# Side-chain requirements of a minibinder against a Cytophagales beta flower protein

A binding site made of loops poses a mixed chemical problem. On the 4-fold beta flower domain-containing protein from Cytophagales, the site considered here places nonpolar side chains beside acidic residues and polar backbone groups. A binder has to cover the nonpolar surface while compensating any polar group that it separates from water.

Target sequence: MNRIVFTLLMLLGVGYFATTQAQSEKEKTIFDKNGEARGYLAEDNNIYLFTGEAVAYLTNSRQTNFKNVFGMNGDHLGWYTDGIFFNHQQKVVGFFEDAPNVTAQASLLIPDKYPKQPVFRRMAKPAPLKILTKPFGIFKWSSLEAFLRSGMR

Starting minibinder, 89 residues: MKEYEFKFHKSPALKELLEKNKVFPEIMREKLDDIEATLKIKEDKENNRYIITVTFKDDKKLSPREEKRLARRILRRFFRRLERRARRQ

This is the structural model for those sequences.
């Protein structure tokens, strides 16, 4: 009896640890114009703050190769493509470390992730009907922190 | 004297940076706008992270929220300097 309980606890502990590490490695950190980590994209397409709060999420668009970025409050915040996030003024707000053609350099300081909080998405408002081009050349930047905050409930 | 604790994921690149500059497990000092703080870096092997404590010696007429924000700025400035130094070597 006691050996069976001990074995089950060890198996559960190992499984939990491996699952947690795998999720962390697949999650992509979002860096601001100064290369500072402000949040991350998880496999569930939610964008989290390092506090574990979900603040935004990505959805596909059948009309463009860009993904829509919605806040948890249902507001459309901007778009994602090719490792960069940009707002309605076509200013870049954030990037993944592997984004091509980004001159900002990602910091090695990645905050530890608190456990994810429950996710509550409000109904998404209609995305803007707009002919889009990806930001190119020398980027104009805006605050990632303000962008993510504008999506909070 | 106030302390502010920050936790960072231990990546191979961050580990190498800290070891190459011999900052771990030492106590380090950093100065920003004539404000001096002490940084202490501790490894938490169980959770695969670094815990960095920023301590101010002087009373700064700042709210705790403002002071924590300042501590974060000092920490980021310290590490940017280490990263730049490592690239030149």
């Amino acid at each position: 009896m006691n050996r069976i309980v001990f074995t089950l606890l060890m198996l559960l502990g190992v499984g939990y640890f491996a699952t947690t590490q795998a999720q962390s490695e697949k999650e992509k950190t979002i860096f601001d114009k100064n290369g500072e980590a402000r949040g991350y994209l998880a496999e569930d397409n939610n964008i989290y703050l390092f506090t574990g709060e979900a603040v935004a999420y990505l959805t596909n668009s059948r009309q463009t190769n860009f993904k829509n970025v919605f806040g948890m409050n249902g507001d459309h915040l901007g778009w994602y493509t090719d490792g960069i996030f940009f707002n309605h003024q076509q200013k870049v707000v954030g990037f993944f470390e592997d984004a091509p053609n980004v001159t900002a350099q990602a910091s090695l300081l990645i905050p530890d992730k608190y456990p994810k909080q429950p996710v509550f998405r409000r109904m998404a408002k209609p995305a803007p009907l707009k002919i889009l081009t990806k930001p190119f050349g020398i980027f104009k930047w805006s605050s990632l922190e303000a962008f993510l905050r504008s999506g909070m409930r | 004297m106030k302390e502010y604790e920050f936790k960072f994921h231990k990546s191979p690149a961050l580990k190498e940076l800290l070891e190459k500059n011999k900052v771990f497990p030492e106590i380090m000092r950093e100065k920003l706008d004539d404000i001096e703080a002490t940084l202490k870096i501790k490894e938490d092997k169980e959770n695969n992270r670094y815990i960095i404590t920023v301590t101010f010696k002087d009373d700064k007429k700042l709210s705790p929220r403002e002071e924590k924000r300042l501590a974060r700025r000092i920490l980021r400035r310290f590490f940017r300097r280490l990263e730049r130094r490592a690239r030149r070597q």

All structures are computed, and every outcome reflects a score given to the predicted interface rather than a measurement. In the starting model, the binder's first strand runs along target residues I110 to D112, its two helices meet target L108 and L109, and the second helix also reaches target N34 and E36. Each candidate is made from, and compared with, the current lead, which at first is the starting design. All mutations are in the binder.

## 1. Positions 14, 49 and 83

Combining L to M at position 14, R to I at position 49 and E to D at position 83 gives a large predicted loss. In the lead, L14 rests against target L109, R49 forms a salt bridge with target D112, and E83 hydrogen-bonds to the backbone of target L108. The candidate cannot be placed reliably on the target, and the three effects cannot be separated.

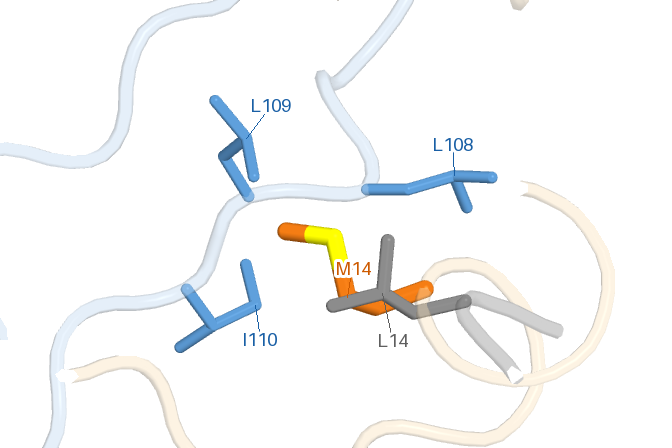
L to M at position 14 is overlaid on the earlier pose, with the old side chain gray, the new one orange and target L108, L109 and I110 blue. These views use one predicted model apiece and draw its polar contacts as dashes; the description keeps to bonds found in a majority of the models.

## 2. Position 14

With L to F at position 14 alone, predicted binding is much weaker. Leucine reaches from the first helix to target L109, whereas phenylalanine yields no dependable model of the complex. Both are nonpolar, so the difficulty probably lies in the size or shape of the ring.

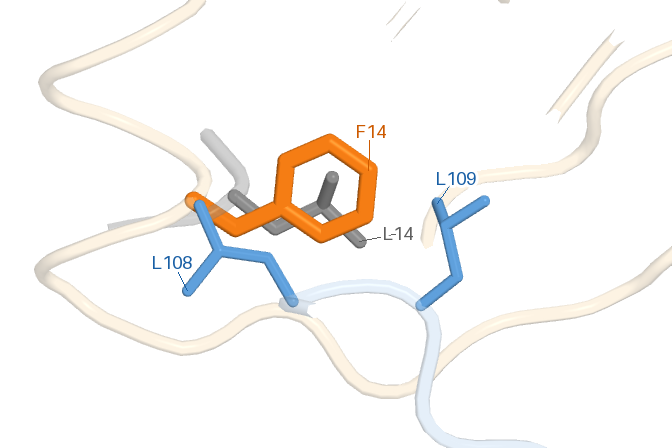
L to F at position 14 is shown beside target L108 and L109.

## 3. Position 14

The candidate with L to V at position 14 is far inferior by the score. No convincing bound arrangement emerges. Valine is shorter than leucine and less suited to a helix, so it may fall short of target L109 or unsettle the first helix.

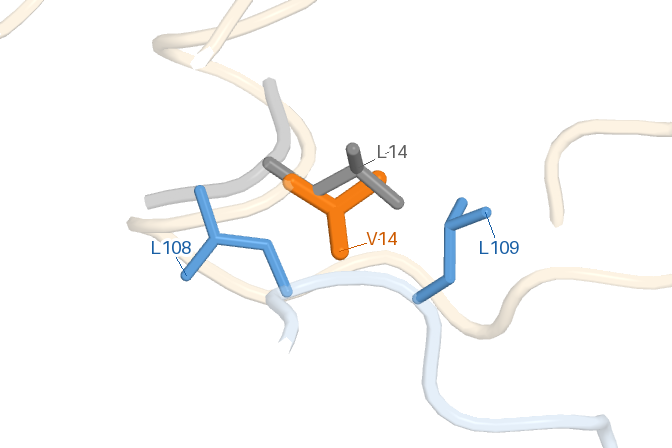
L to V at position 14 is overlaid on the earlier pose near target L108 and L109.

## 4. Positions 7, 8 and 46

K to R at position 7, F to D at position 8 and E to I at position 46 together produce a large predicted loss. In the lead, K7 pairs with target D112 through the backbone, F8 lies against target L109, I110 and P111, and E46 has no persistent contact. The new placement is uncertain. A carboxylate facing that nonpolar stretch is a plausible cause, though it is not tested alone.

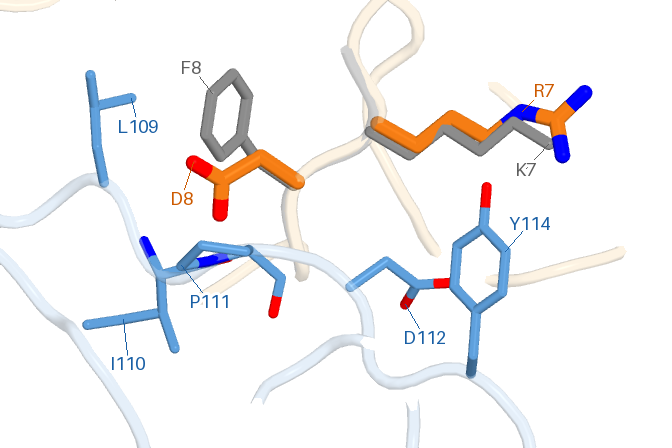
F to D at position 8 and K to R at position 7 are overlaid on the earlier pose along target L109 to D112.

## 5. Positions 7 and 72

Pairing K to R at position 7 with R to Y at position 72 gives a predicted gain, and this candidate becomes the current lead. R7 retains the backbone hydrogen bond to target D112. On the second helix, Y72 just grazes target E36, where arginine had no lasting contact. These small differences do not reveal which mutation helps.

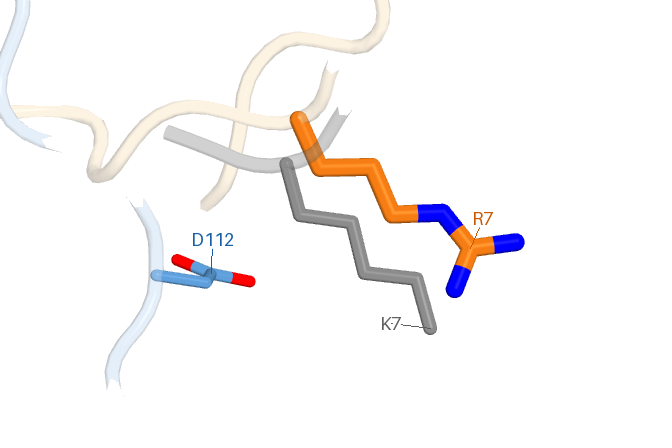
K to R at position 7 is shown with target D112.

## 6. Positions 14, 76 and 79

With L to W at position 14, R to L at position 76 and F to W at position 79, predicted binding is far weaker. The lead's L14 and F79 both touch target L109, while R76 forms a salt bridge with target E36 and a hydrogen bond with target S107. Leucine can make neither polar interaction, and two tryptophans may crowd the interface, but no trustworthy pose is available to distinguish these explanations.

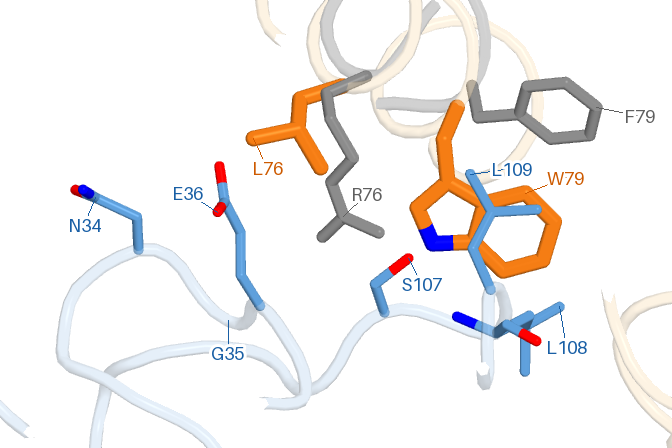
R to L at position 76 and F to W at position 79 are overlaid on the earlier pose near target E36, S107 and L109.

## 7. Positions 7 and 72

R to I at position 7 with Y to K at position 72 is markedly inferior by the score. The lead's backbone bond to target D112 and light touch on target E36 give way to an unresolved complex. Since isoleucine could in principle make the same backbone bond, the contacts do not readily explain the loss.

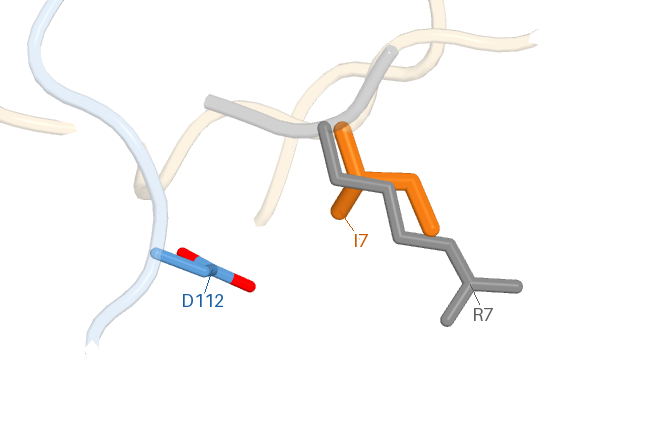
R to I at position 7 is overlaid on the earlier pose beside target D112.

## 8. Positions 17, 79 and 83

L to M at position 17, F to Q at position 79 and E to D at position 83 leave the score essentially unchanged, so the current lead stands. M17 preserves the contact with target L108. Q79 still meets target L109, D83 still bonds to the backbone of target L108, and both add hydrogen bonds to target S107.

The binder also shifts: its A13 and L14 leave target L108, while its F78 and L82 reach target L109. The new interactions may offset the lost packing.

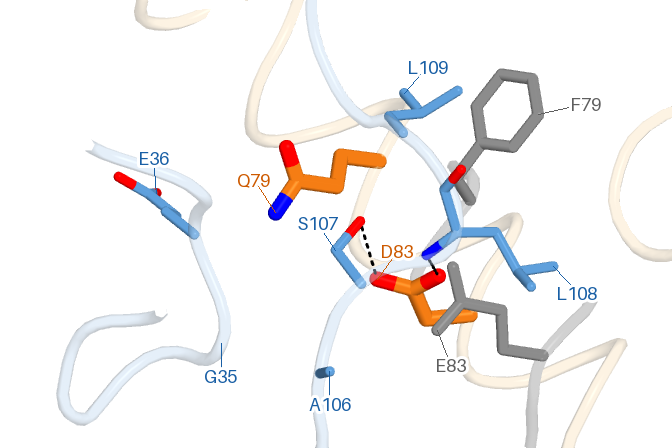
E to D at position 83 and F to Q at position 79 are shown with target S107, L108 and L109.

## 9. Positions 8, 61 and 83

Introducing F to L at position 8, K to E at position 61 and E to R at position 83 brings a predicted loss. The smaller L8 keeps target L109 but gives up target I110 and P111. R83 lies against target Q105 and L108, bonding to the backbone of target A106 instead of L108. Position 61 has no steady contact in either form. Reduced nonpolar coverage and the displaced hydrogen bond could each contribute.

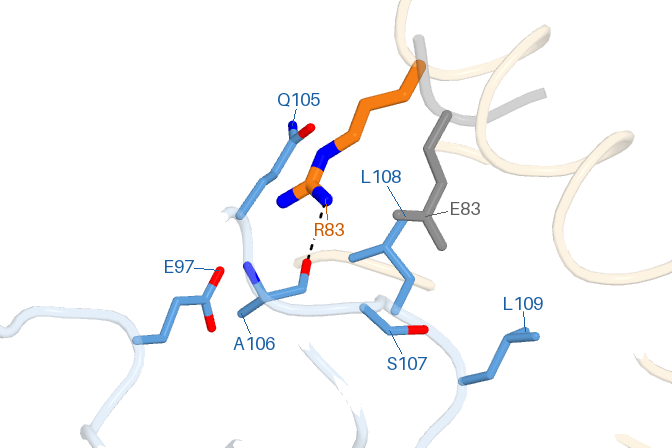
E to R at position 83 is shown with target Q105, A106 and L108.

## 10. Position 49

R to F at position 49 makes predicted binding much weaker. From the fourth strand, arginine rests against target D112 and pairs with its charge; with phenylalanine, the binder has no well-defined placement. As a single mutation, this suggests that the salt bridge matters and that aromatic bulk cannot replace it.

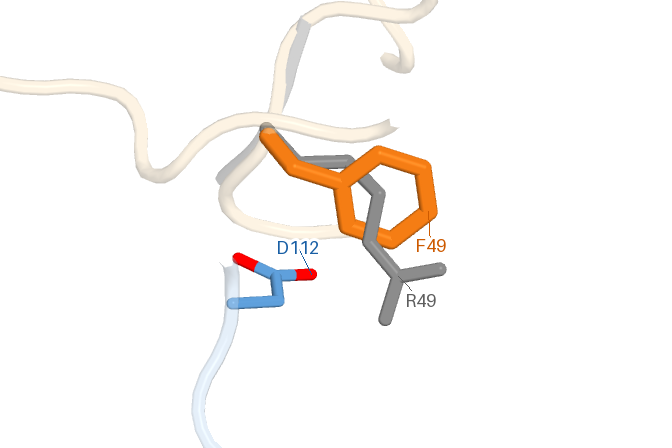
R to F at position 49 is overlaid on the earlier pose beside target D112.

## 11. Position 79

F to L at position 79 causes a large predicted loss. The ring contacts target L109 in the lead, and the leucine variant is not docked with any certainty. Aromaticity seems not to be an absolute requirement, because candidate 8 accommodates glutamine, although with added hydrogen bonds and two other mutations. Leucine may lose the ring's packing without such compensation.

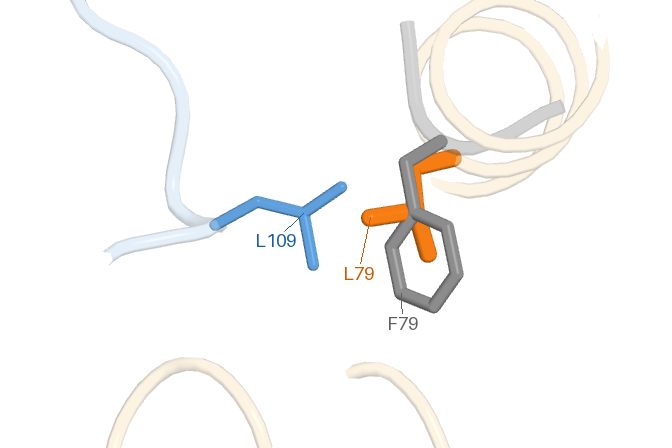
F to L at position 79 is shown with target L109.

## 12. Positions 13 and 76

The candidate carrying A to M at position 13 and R to S at position 76 is far inferior by the score. In the lead, A13 sits against target L108, and R76 spans target E36, S107 and L109. Serine lacks arginine's reach and charge, and methionine may be too large, but the model is too uncertain to show either effect.

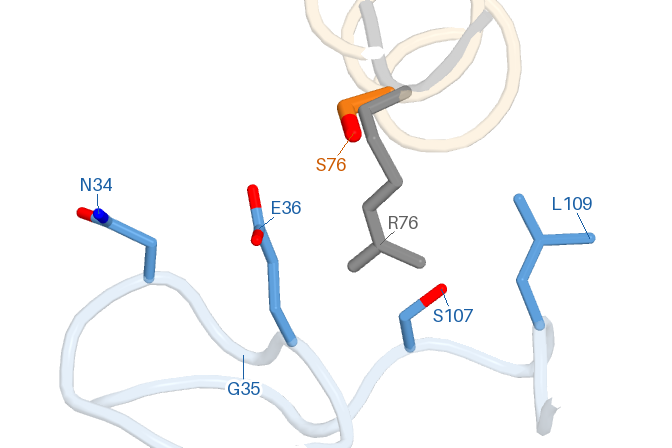
R to S at position 76 is overlaid on the earlier pose near target E36, S107 and L109.

## 13. Position 27

With I to K at position 27, predicted binding is stronger, and the mutation joins the current lead. Neither residue makes steady contact with the target from this loop, though binder R76 gains a hydrogen bond to the backbone of target L109. The benefit appears indirect, perhaps because lysine suits the loop better than a nonpolar residue does.

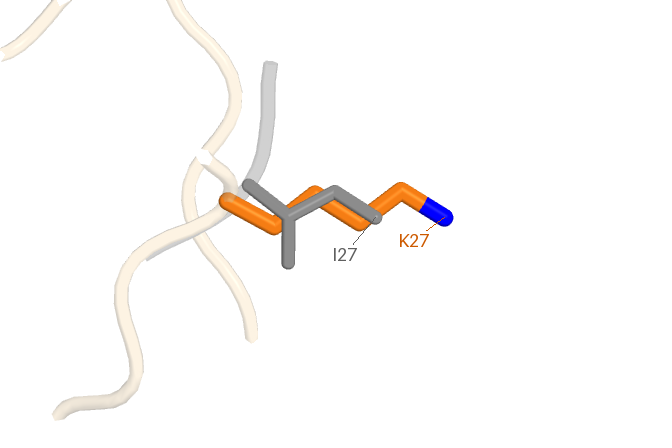
I to K at position 27 is shown with the old binder overlaid on the new pose and no target residue close enough to draw.

## 14. Position 11

S to T at position 11 results in a large predicted loss. Neither side chain engages the target consistently from this loop. Elsewhere, binder R7 loses its packing against target D112, binder L14 leaves target L108, and binder R76 loses its bond to the backbone of target L109. In this sequence context, the extra methyl group may alter how the binder sits.

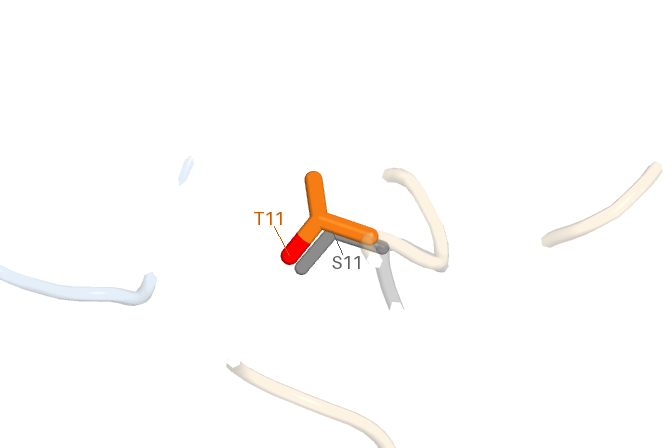
S to T at position 11 is shown with no target residue near enough to draw.

## 15. Positions 7 and 83

R to K at position 7 combined with E to R at position 83 leaves predicted binding far weaker. K7 keeps the backbone bond to target D112 but no longer packs against it. R83 trades glutamate's hydrogen bonds with target S107 and L108 for one to the backbone of target A106, and the binder moves. The resemblance to candidate 9 casts suspicion on R83 without isolating it.

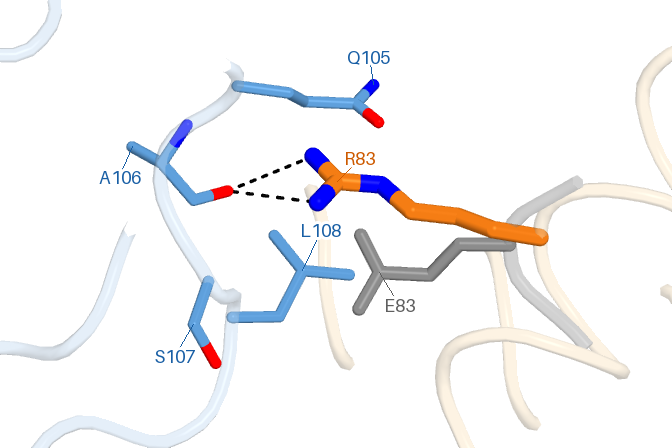
E to R at position 83 is shown near target Q105 to L108, with the old binder overlaid on the new pose.

## 16. Positions 9, 11 and 39

The combination of H to Q at position 9, S to T at position 11 and L to I at position 39 is superior by the score and becomes the current lead. Q9 keeps the backbone pairing with target I110, adds packing against it, and hydrogen-bonds to the backbone of target P111. T11 brushes target I110, while position 39 remains without steady contact. As the pose adjusts, binder R76 bonds to the backbone of target N34.

The glutamine contacts offer an attractive but unproven explanation. Because T11 alone gives a large predicted loss, its companions appear either to outweigh it or to change its effect.

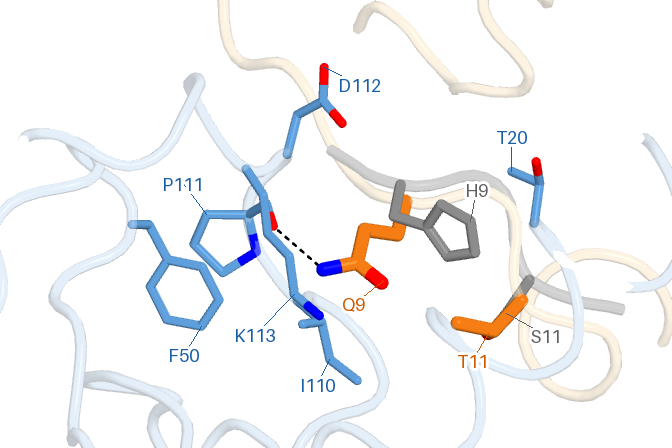
H to Q at position 9 and S to T at position 11 are shown with target F50, I110 and P111.

## 17. Positions 8, 11 and 87

F to N at position 8, T to Y at position 11 and R to T at position 87 bring a large predicted loss. In the lead, F8 covers target L109 and I110, T11 lightly meets target I110, and R87 has no stable contact. No reliable complex is obtained. Replacing the ring with a small amide probably sacrifices packing, though the other mutations may contribute.

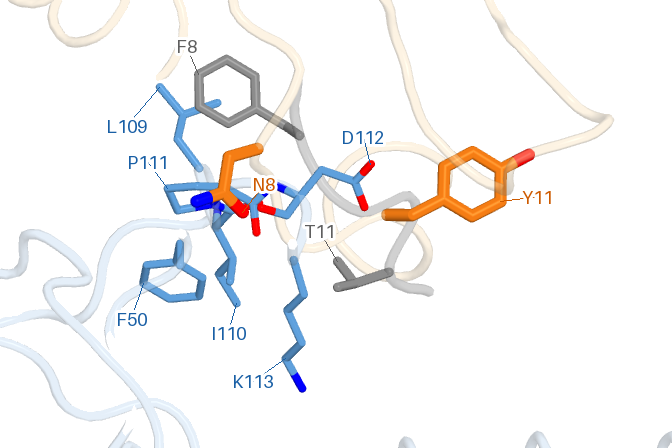
F to N at position 8 and T to Y at position 11 are overlaid on the earlier pose near target L109, I110 and P111.

## 18. Positions 8, 33 and 72

With F to K at position 8, D to E at position 33 and Y to R at position 72, the candidate is greatly inferior by the score. It removes the rings that meet target L109 and I110 (binder F8) and target E36 (binder Y72); binder D33 has no regular contact to lose. Its placement is uncertain, but a charge facing the nonpolar stretch is again a plausible liability.

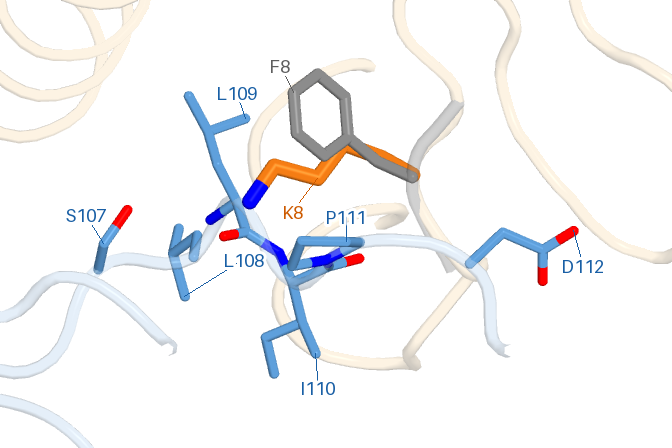
F to K at position 8 is overlaid on the earlier pose along target S107 to D112.

## The final design and what the predictions favor

Candidate 16 is the best design overall, far superior to the start by the score and with a confidently predicted interface. It carries R7 and Y72 from candidate 5, K27 from candidate 13, and its own Q9, T11 and I39.

Final sequence: MKEYEFRFQKTPALKELLEKNKVFPEKMREKLDDIEATIKIKEDKENNRYIITVTFKDDKKLSPREEKRLAYRILRRFFRRLERRARRQ

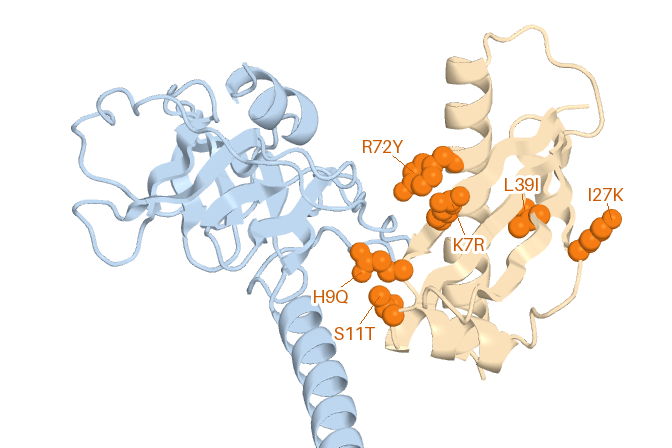
The final complex is shown with the target pale blue, the binder pale orange and the side chains that differ from the start as orange spheres.

The predictions favor a binder strand that pairs with the backbone of target D112 and I110 through positions 7 and 9, best represented here by arginine and glutamine. Between them, phenylalanine at position 8 covers target L109 and I110. Every candidate replacing it is inferior, although each also carries other mutations.

Around target L108 and L109, shape appears to matter as well as hydrophobicity. Leucine is preferred to phenylalanine or valine at binder position 14, even though it is not among the final model's steady contacts. Position 17 supplies an aliphatic side chain, and position 79 favors phenylalanine over leucine, with glutamine tolerated in one combination.

At the polar margins, the predictions favor binder R49 opposite target D112, the long hydrogen-bond donor R76 near target N34 and S107, and an acidic residue at position 83 near target Q105 and L108. Binder Y72 adds packing against target E36, and K27 seems to help indirectly. On the computed evidence, the changes to avoid are polar or charged residues at position 8, resizing L14, removing the arginines at positions 49 and 76, and reversing the charge at position 83.